The target is a four helix bundle protein, possibly a single domain of it: MKILDMKFKFEDLIIWQKAMDIGEDMNTLSRSFPKRELYNLSSQLRRASDSIALNISEGSILQSGAEYRKFLGYAIRSNAEVVTCLHKSKRRNYISEDDFLKYYKNCFDLMNMTIAFRNRIKI

The starting binder is a nanobody, numbered sequentially along its chain: QVQLQESGGGLVQAGGSLRLSCAASGSTSGIFEMGWYRQAPGKQRELVAHSLFGGFPEYADSVKGRFTISRDNAKNTVYLQMNSLKPEDTAVYYCNALQFRSASEIYDYWGQGTQVTVSS

Modelled complex:
């Protein structure tokens, strides 16, 4: 009820919270990749995974349903990019099968939730 | 399970104001939308206002400029400020919440309703 209760509305949004978690997980995961990937796959994975939450928050602030839906679309595209980077990481033997399945599931679930949430926004 | 508790209904003269409250309790994690519907006798239940979390509120055309939905971030509570009330606003007002229960499941929850009666 005081300053401790102050927060942006998107901070209560479960899809934003899950996107933040994925961003931190991918930041940690990419640290283990070989040095040759630093400006390639590691960078691509971090950028794409951080973009999910950034697009959700940016869209949530806009006072337009059409713009909100557009930015949620950008978040969905970034989610797909993360999934592609996870597949590349597995093919290059940088991550275990167990890590791949865990993070793949997290991305899959977030994509479904983001699509469902987007469908609630009237144009 | 989510329980919704409405309050603030009653009898009011035309031109008056009321403020409805709806508090969500129980397993509230994953609620992403709360709002108000109303049903007058012999009519279908209709949207009055809803607040998508992190989004822009939506209002029925008949209440725009008179009603304001707001949310208390700390309490899982949504409010409906109803100003310039008219007899045609007379209805049972229902609180509604939507919750992600899983990635593939969204549940609707409804309150018991609160009567608003606007006399001329």
């Amino acid at each position: 009820m005081k300053i401790l209760d102050m927060k942006f509305k998107f901070e209560d949004l479960i899809i934003w919270q899950k996107a933040m978690d994925i961003g931190e997980d991918m930041n940690t995961l990419s640290r283990s990749f070989p040095k040759r990937e630093l400006y390639n796959l590691s960078s691509q994975l971090r950028r794409a995974s951080d973009s999910i939450a950034l697009n959700i928050s940016e869209g949530s602030i806009l006072q337009s349903g059409a713009e909100y839906r557009k930015f949620l679309g950008y978040a969905i595209r970034s989610n797909a990019e993360v999934v592609t980077c996870l597949h590349k990481s597995k093919r290059r033997n940088y991550i275990s099968e167990d890590d791949f399945l865990k993070y793949y599931k997290n991305c899959f679930d977030l994509m479904n939730m983001t699509i469902a949430f987007r469908n609630r926004i009237k144009i | 399970q989510v329980q919704l508790q409405e309050s603030g209904g009653g009898l009011v003269q035309a031109g008056g104001s009321l403020r409805l409250s709806c508090a969500a309790s129980g397993s509230t994690s994953g609620i992403f939308e709360m709002g108000w519907y109303r049903q007058a006798p012999g009519k279908q239940r209709e949207l009055v206002a809803h607040s998508l979390f992190g989004g822009f509120p939506e209002y029925a055309d008949s209440v725009k400029g008179r009603f304001t939905i707001s949310r208390d971030n700390a309490k899982n509570t949504v409010y409906l400020q109803m100003n310039s009330l008219k007899p045609e606003d007379t209805a049972v007002y229902y609180c509604n919440a939507l919750q992600f229960r899983s990635a593939s499941e969204i549940y609707d929850y409804w309150g018991q309703g609160t009567q608003v009666t606007v006399s001329s």

All structures and binding effects here come from computation rather than measurement.

The mutant F32->D + E33->S + E58->L is predicted to bind far worse than the starting design. Originally, binder F32 rests on target F117 and R120, binder E33 forms a salt bridge with that arginine, and binder E58 lies against target K122. The mutant cannot be placed reliably, plausibly because it gives up both an aromatic contact and a charge pair.

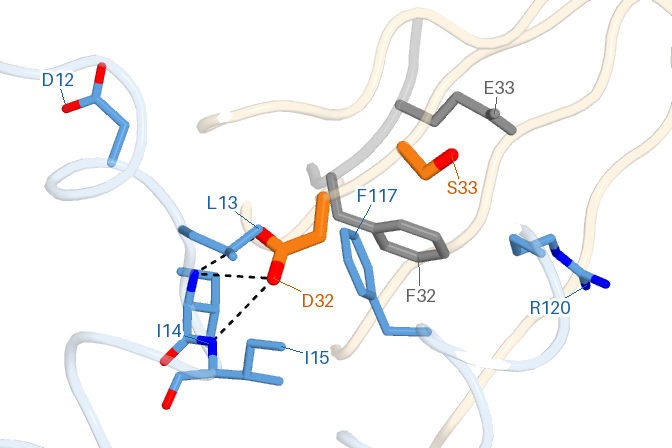
F32->D + E33->S near target F117 and R120, with old side chains gray, new ones orange and target residues blue. Only one of the repeated predictions is pictured each time, with dashes for its possible hydrogen bonds; the discussion ignores those that don't recur across predictions.

With F32->V alone, predicted affinity falls. Valine keeps this CDR1 position hydrophobic but is probably too short to cover target F117 and R120 as the ring does. Its own contacts remain uncertain.

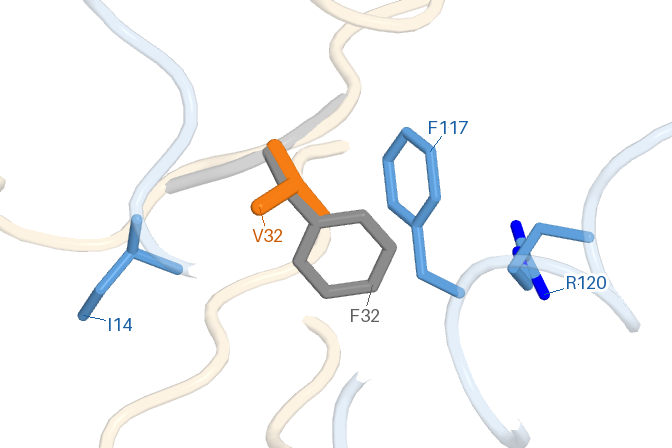
F32->V beside target I14, F117 and R120.

E33->W + F56->T + F100->R underperforms badly in silico, with no dependable binding mode. The salt-bridging acid goes, as does the CDR2 ring against target Q63. In CDR3, a charge replaces the ring lying on target I14, M113 and A116, likely a poor match for that nonpolar patch.

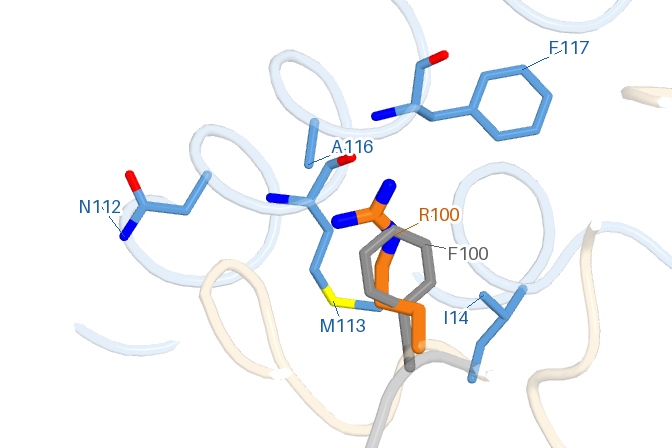
F100->R, overlaid on the earlier pose, near target I14, M113 and A116.

G30->D is expected to reduce affinity. The CDR1 glycine only grazes target I14, and the mutant's position is unresolved. A carboxylate beside that hydrophobic side chain may be unfavorable, or the loop may need glycine's flexibility.

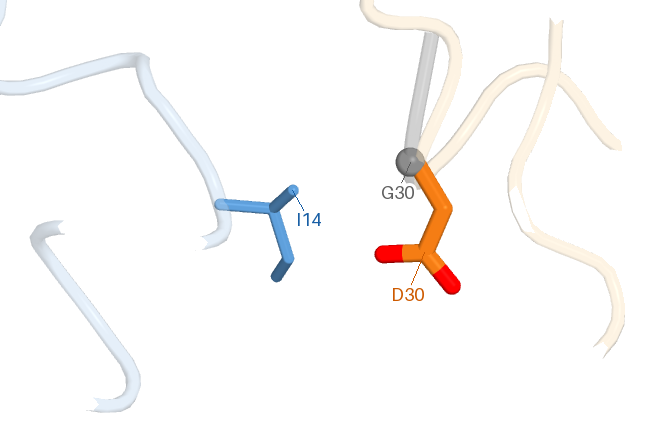
G30->D next to target I14.

Predicted affinity drops for E33->D + F53->I + G55->R. In the starting design, binder F53 brushes target L13, Y68 and F117, while binder G55 sits lightly by target S60 and Y68. Arginine could crowd this CDR2 turn, and aspartate shortens the reach toward target R120, but without a trustworthy structure the cause stays open.

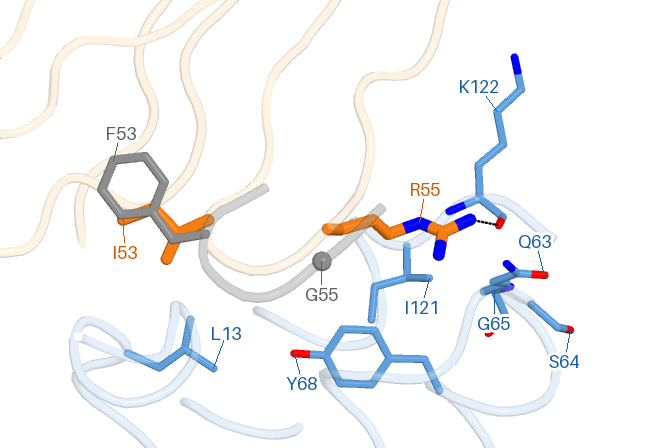
G55->R + F53->I near target L13, Q63 and Y68.

A103->G outperforms the starting design in silico and becomes the running best. The CDR3 alanine presses on target D109, whereas glycine only skims D109 and M113. Elsewhere, binder L52 gains contact with target R120, and binder F56 with target S64 and G65. Removing the methyl group may let the nanobody settle more closely.

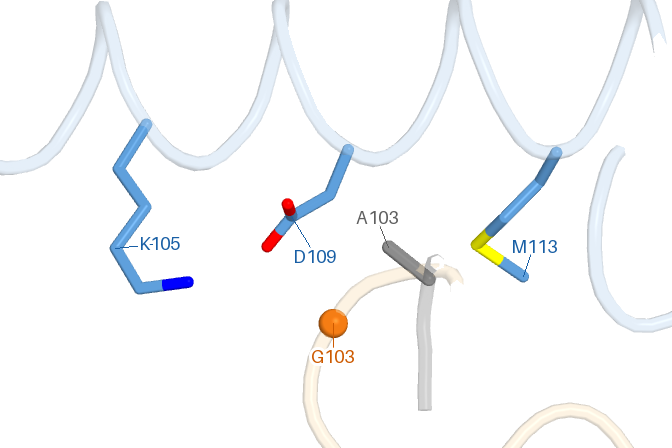
A103->G beside target D109 and M113.

Against this new running best, E33->S + F100->Y + S104->D is predicted to bind much worse, and its placement is uncertain. Serine cannot form the salt bridge to target R120, and tyrosine brings a hydroxyl to the nonpolar patch. Binder S104 lies against target N112, where an aspartate might be repelled by nearby target D109.

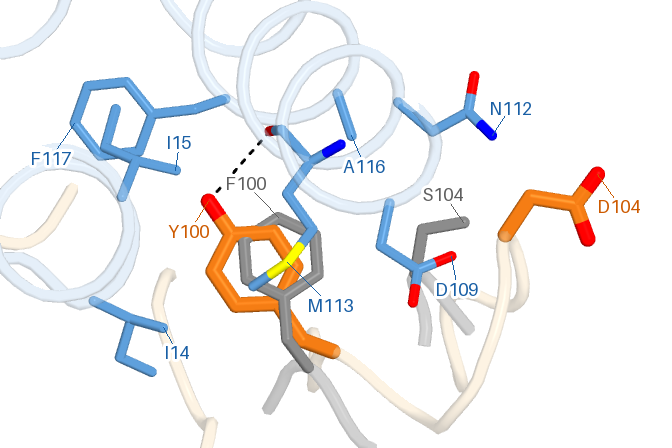
F100->Y + S104->D near target I14, D109, N112 and M113.

L98->W + F100->M + G103->N sharply lowers predicted affinity. A bulky indole replaces the leucine against target R120, a flexible chain replaces the ring on target I14 and M113, and position 103 regains a side chain. Any of these could disturb CDR3, and no reliable complex emerges to distinguish them.

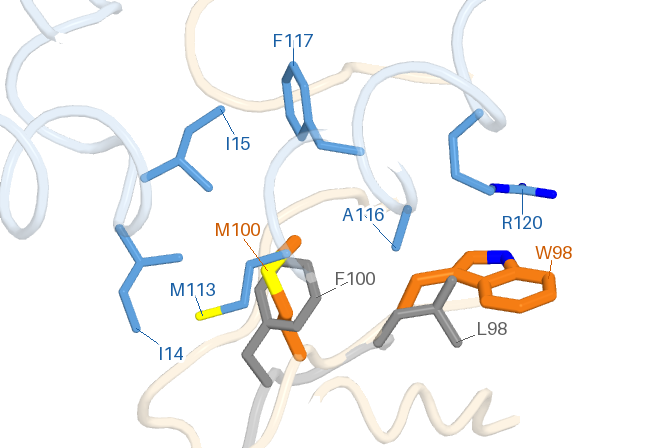
F100->M + L98->W near target I14, M113 and R120.

For L98->F + F100->D + G103->L, a large loss of affinity is expected. Aspartate on the target's hydrophobic patch would be costly to bury, and leucine adds bulk near target D109, where glycine beats alanine. With no settled pose, the effect of phenylalanine beside target R120 cannot be read.

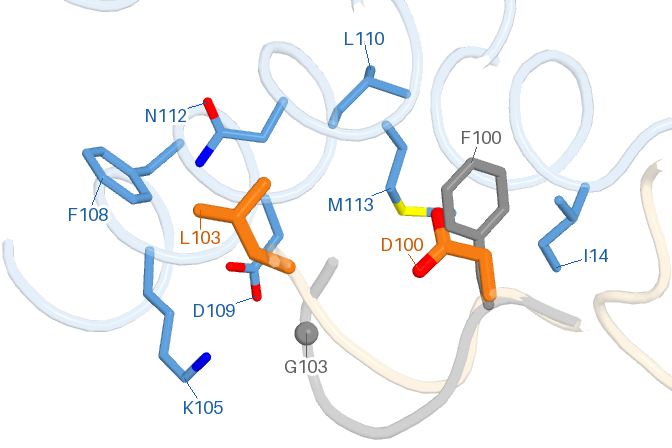
F100->D + G103->L, overlaid on the earlier pose, near target I14, D109 and M113.

F56->Q + L98->Q + S104->N falls far short of the running best in silico. Glutamines replace the ring along target Q63, S64 and G65 and the leucine on target R120, while the serine by target N112 grows larger. Lost nonpolar packing is a reasonable guess, though the new contacts are unknown.

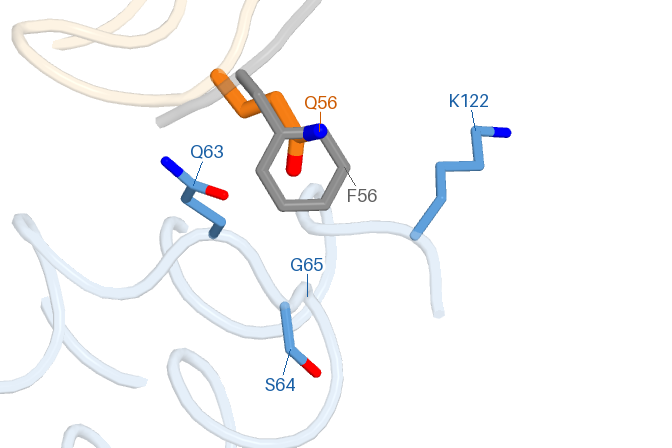
F56->Q beside target Q63, S64 and G65.

S104->R on its own is predicted to bind far worse. Although target D109 offers an opposite charge nearby, the mutant finds no convincing fit. The serine sits directly against target N112, which suggests too little room for a long side chain.

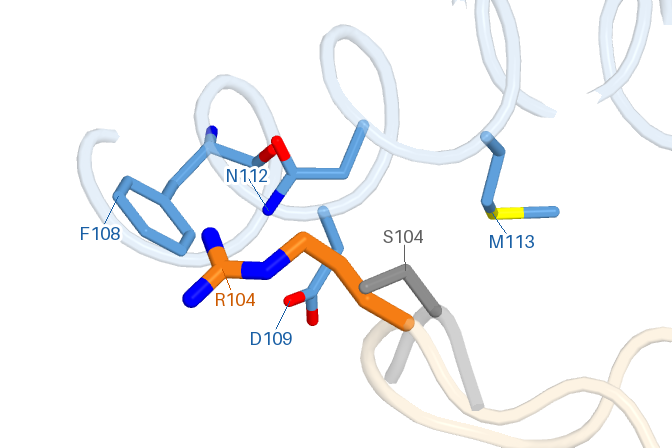
S104->R, overlaid on the earlier pose, near target F108, D109 and N112.

With F32->Y + L52->Y + G54->H, predicted affinity falls steeply and the binding mode becomes unclear. In the running best, binder F32 contacts target F117, binder L52 nestles against target F117, R120 and I121, and the backbone of binder G54 hydrogen-bonds to target Y68. All the replacements are larger and may overfill these spaces.

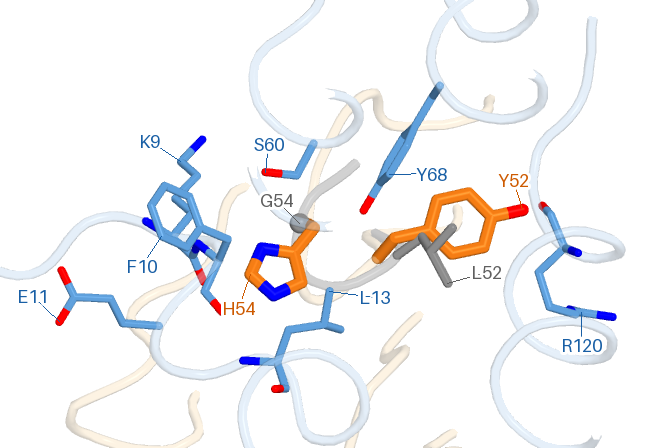
G54->H + L52->Y, overlaid on the earlier pose, near target L13, Y68 and R120.

E33->D + F56->Y + L98->F strongly outperforms the running best in silico and takes its place. Binder D33 keeps the salt bridge to target R120, and F98 lies against that arginine, where a ring suits the flat, charged group. Binder Y56 retains target Q63 and S64, reaches Y68 and I121, and hydrogen-bonds to the G65 backbone.

Binder H50 also gains packing and a hydrogen bond to the backbone of target R120, and binder E58 meets target I121. Meanwhile, binder N73 loses target D12, and binder F100 loses target A116. The tyrosine's added contacts are an appealing explanation, but no mutant isolates them. E33->D and L98->F both appear in earlier losing mutants, so their value depends on the accompanying substitutions or is masked by them.

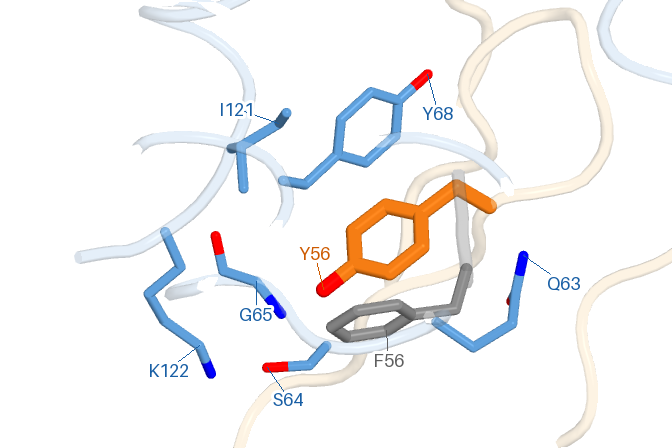
F56->Y among target Q63, S64, G65, Y68 and I121.

F32->G + D33->E + Y56->S is expected to reduce affinity greatly. Glutamate merely restores the original salt-bridging residue, so the likelier causes are the missing rings, one on target F117 and the other spanning the target's Q63 to Y68 stretch and I121. The mutant cannot be positioned with confidence.

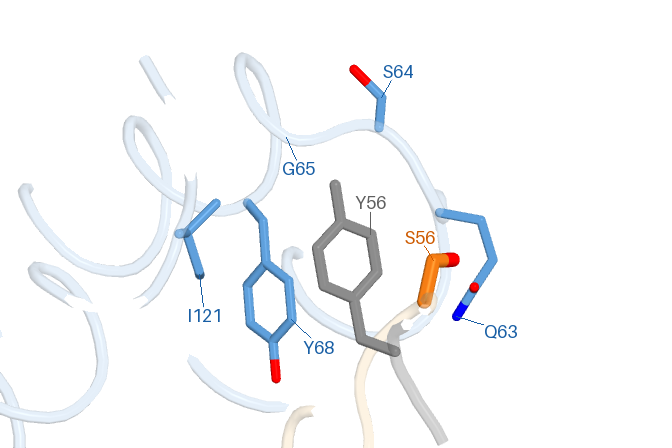
Y56->S, overlaid on the earlier pose, near target Q63, G65, Y68 and I121.

T28->I underperforms by a wide margin in silico. Neither residue makes lasting contact with the target at this CDR1 position, yet binder Y56 loses target S64, Y68 and its hydrogen bond to G65. The effect appears indirect, and local contacts do not explain it.

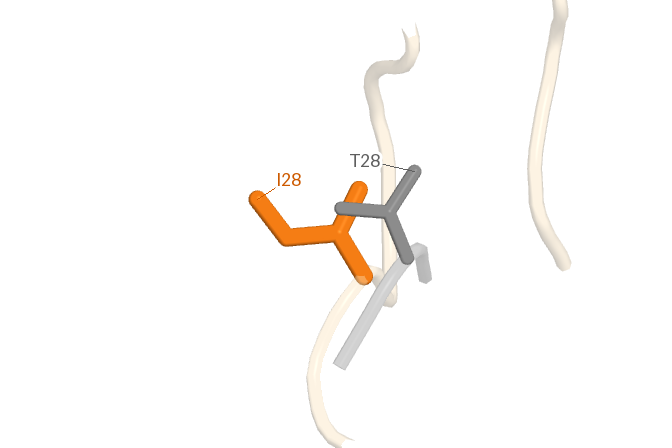
T28->I, with no target residue close enough to be drawn.

L52->F + F100->Y + S104->R is predicted to bind much worse, leaving no credible pose. A rigid ring replaces the leucine against target F117, R120 and I121, and a hydroxyl approaches target I14, I15 and M113. Arginine, already unfavorable alone, replaces a serine that now touches target D109 and hydrogen-bonds to N112.

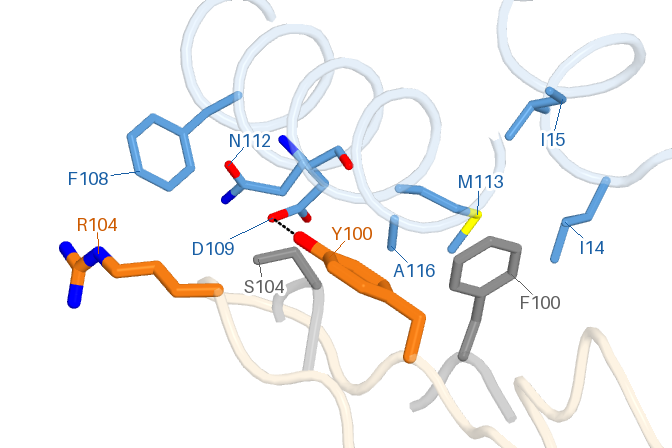
F100->Y + S104->R near target I14, D109, N112 and M113.

Predicted affinity rises with L52->M + F53->A + P57->T, and these substitutions are kept. Binder M52 preserves the leucine's contacts with target F117, R120 and I121. Alanine gives up the ring's contact with target D12 and only brushes L13 and F117, while position 57 stays marginal beside target Q63. Binder D33 adds packing on target R120, and binder F100 reaches target F117. A more pliable CDR2 may allow closer seating, though the credit cannot be divided.

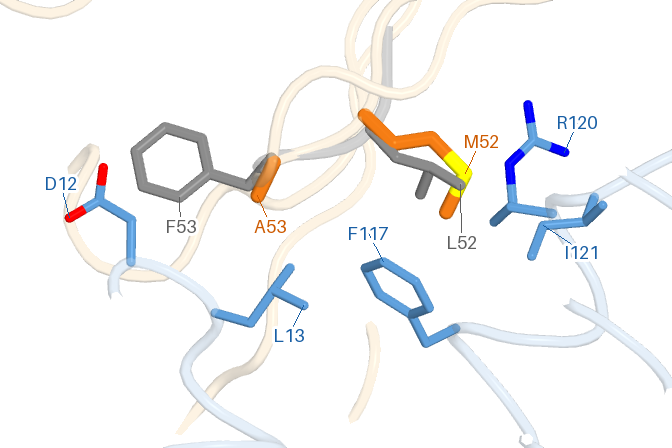
L52->M + F53->A near target D12, L13, F117, R120 and I121.

The best design overall carries E33->D + L52->M + F53->A + F56->Y + P57->T + L98->F + A103->G. It has a confidently modelled interface and is predicted to bind far better than the start: QVQLQESGGGLVQAGGSLRLSCAASGSTSGIFDMGWYRQAPGKQRELVAHSMAGGYTEYADSVKGRFTISRDNAKNTVYLQMNSLKPEDTAVYYCNAFQFRSGSEIYDYWGQGTQVTVSS

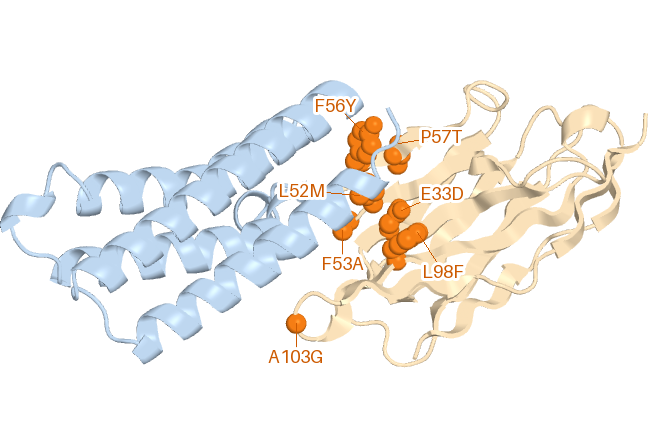
The final complex, with the target pale blue, the binder pale orange and side chains that differ from the start as orange spheres.

The predictions favor a binder that surrounds target R120. An acid at binder position 33 supplies the salt bridge, Y37 and H50 add hydrogen bonds, and F32, M52 and F98 pack around it. The target's hydrophobic surface appears to suit phenylalanine at 32, against A116 and F117, and at 100, against I14, I15, M113 and F117, although position 100 is never varied alone. A flexible nonpolar chain at 52 fits by target I121.

Toward the edges, the favored design has tyrosine at 56, bonding to the backbone of target G65, and glutamate at 58, bonding to the backbone of target K122 and I123. Small residues, glycine at 103 and serine at 104, suit the helix face bearing target D109 and N112.

The single substitutions argue against valine at 32, aspartate at 30, arginine at 104 and isoleucine at 28, even though that last position makes no steady contact. Less directly, the combined mutants warn against losing the acid at 33 or the ring at 56, placing charge at 100, and adding bulk at 54 or 103.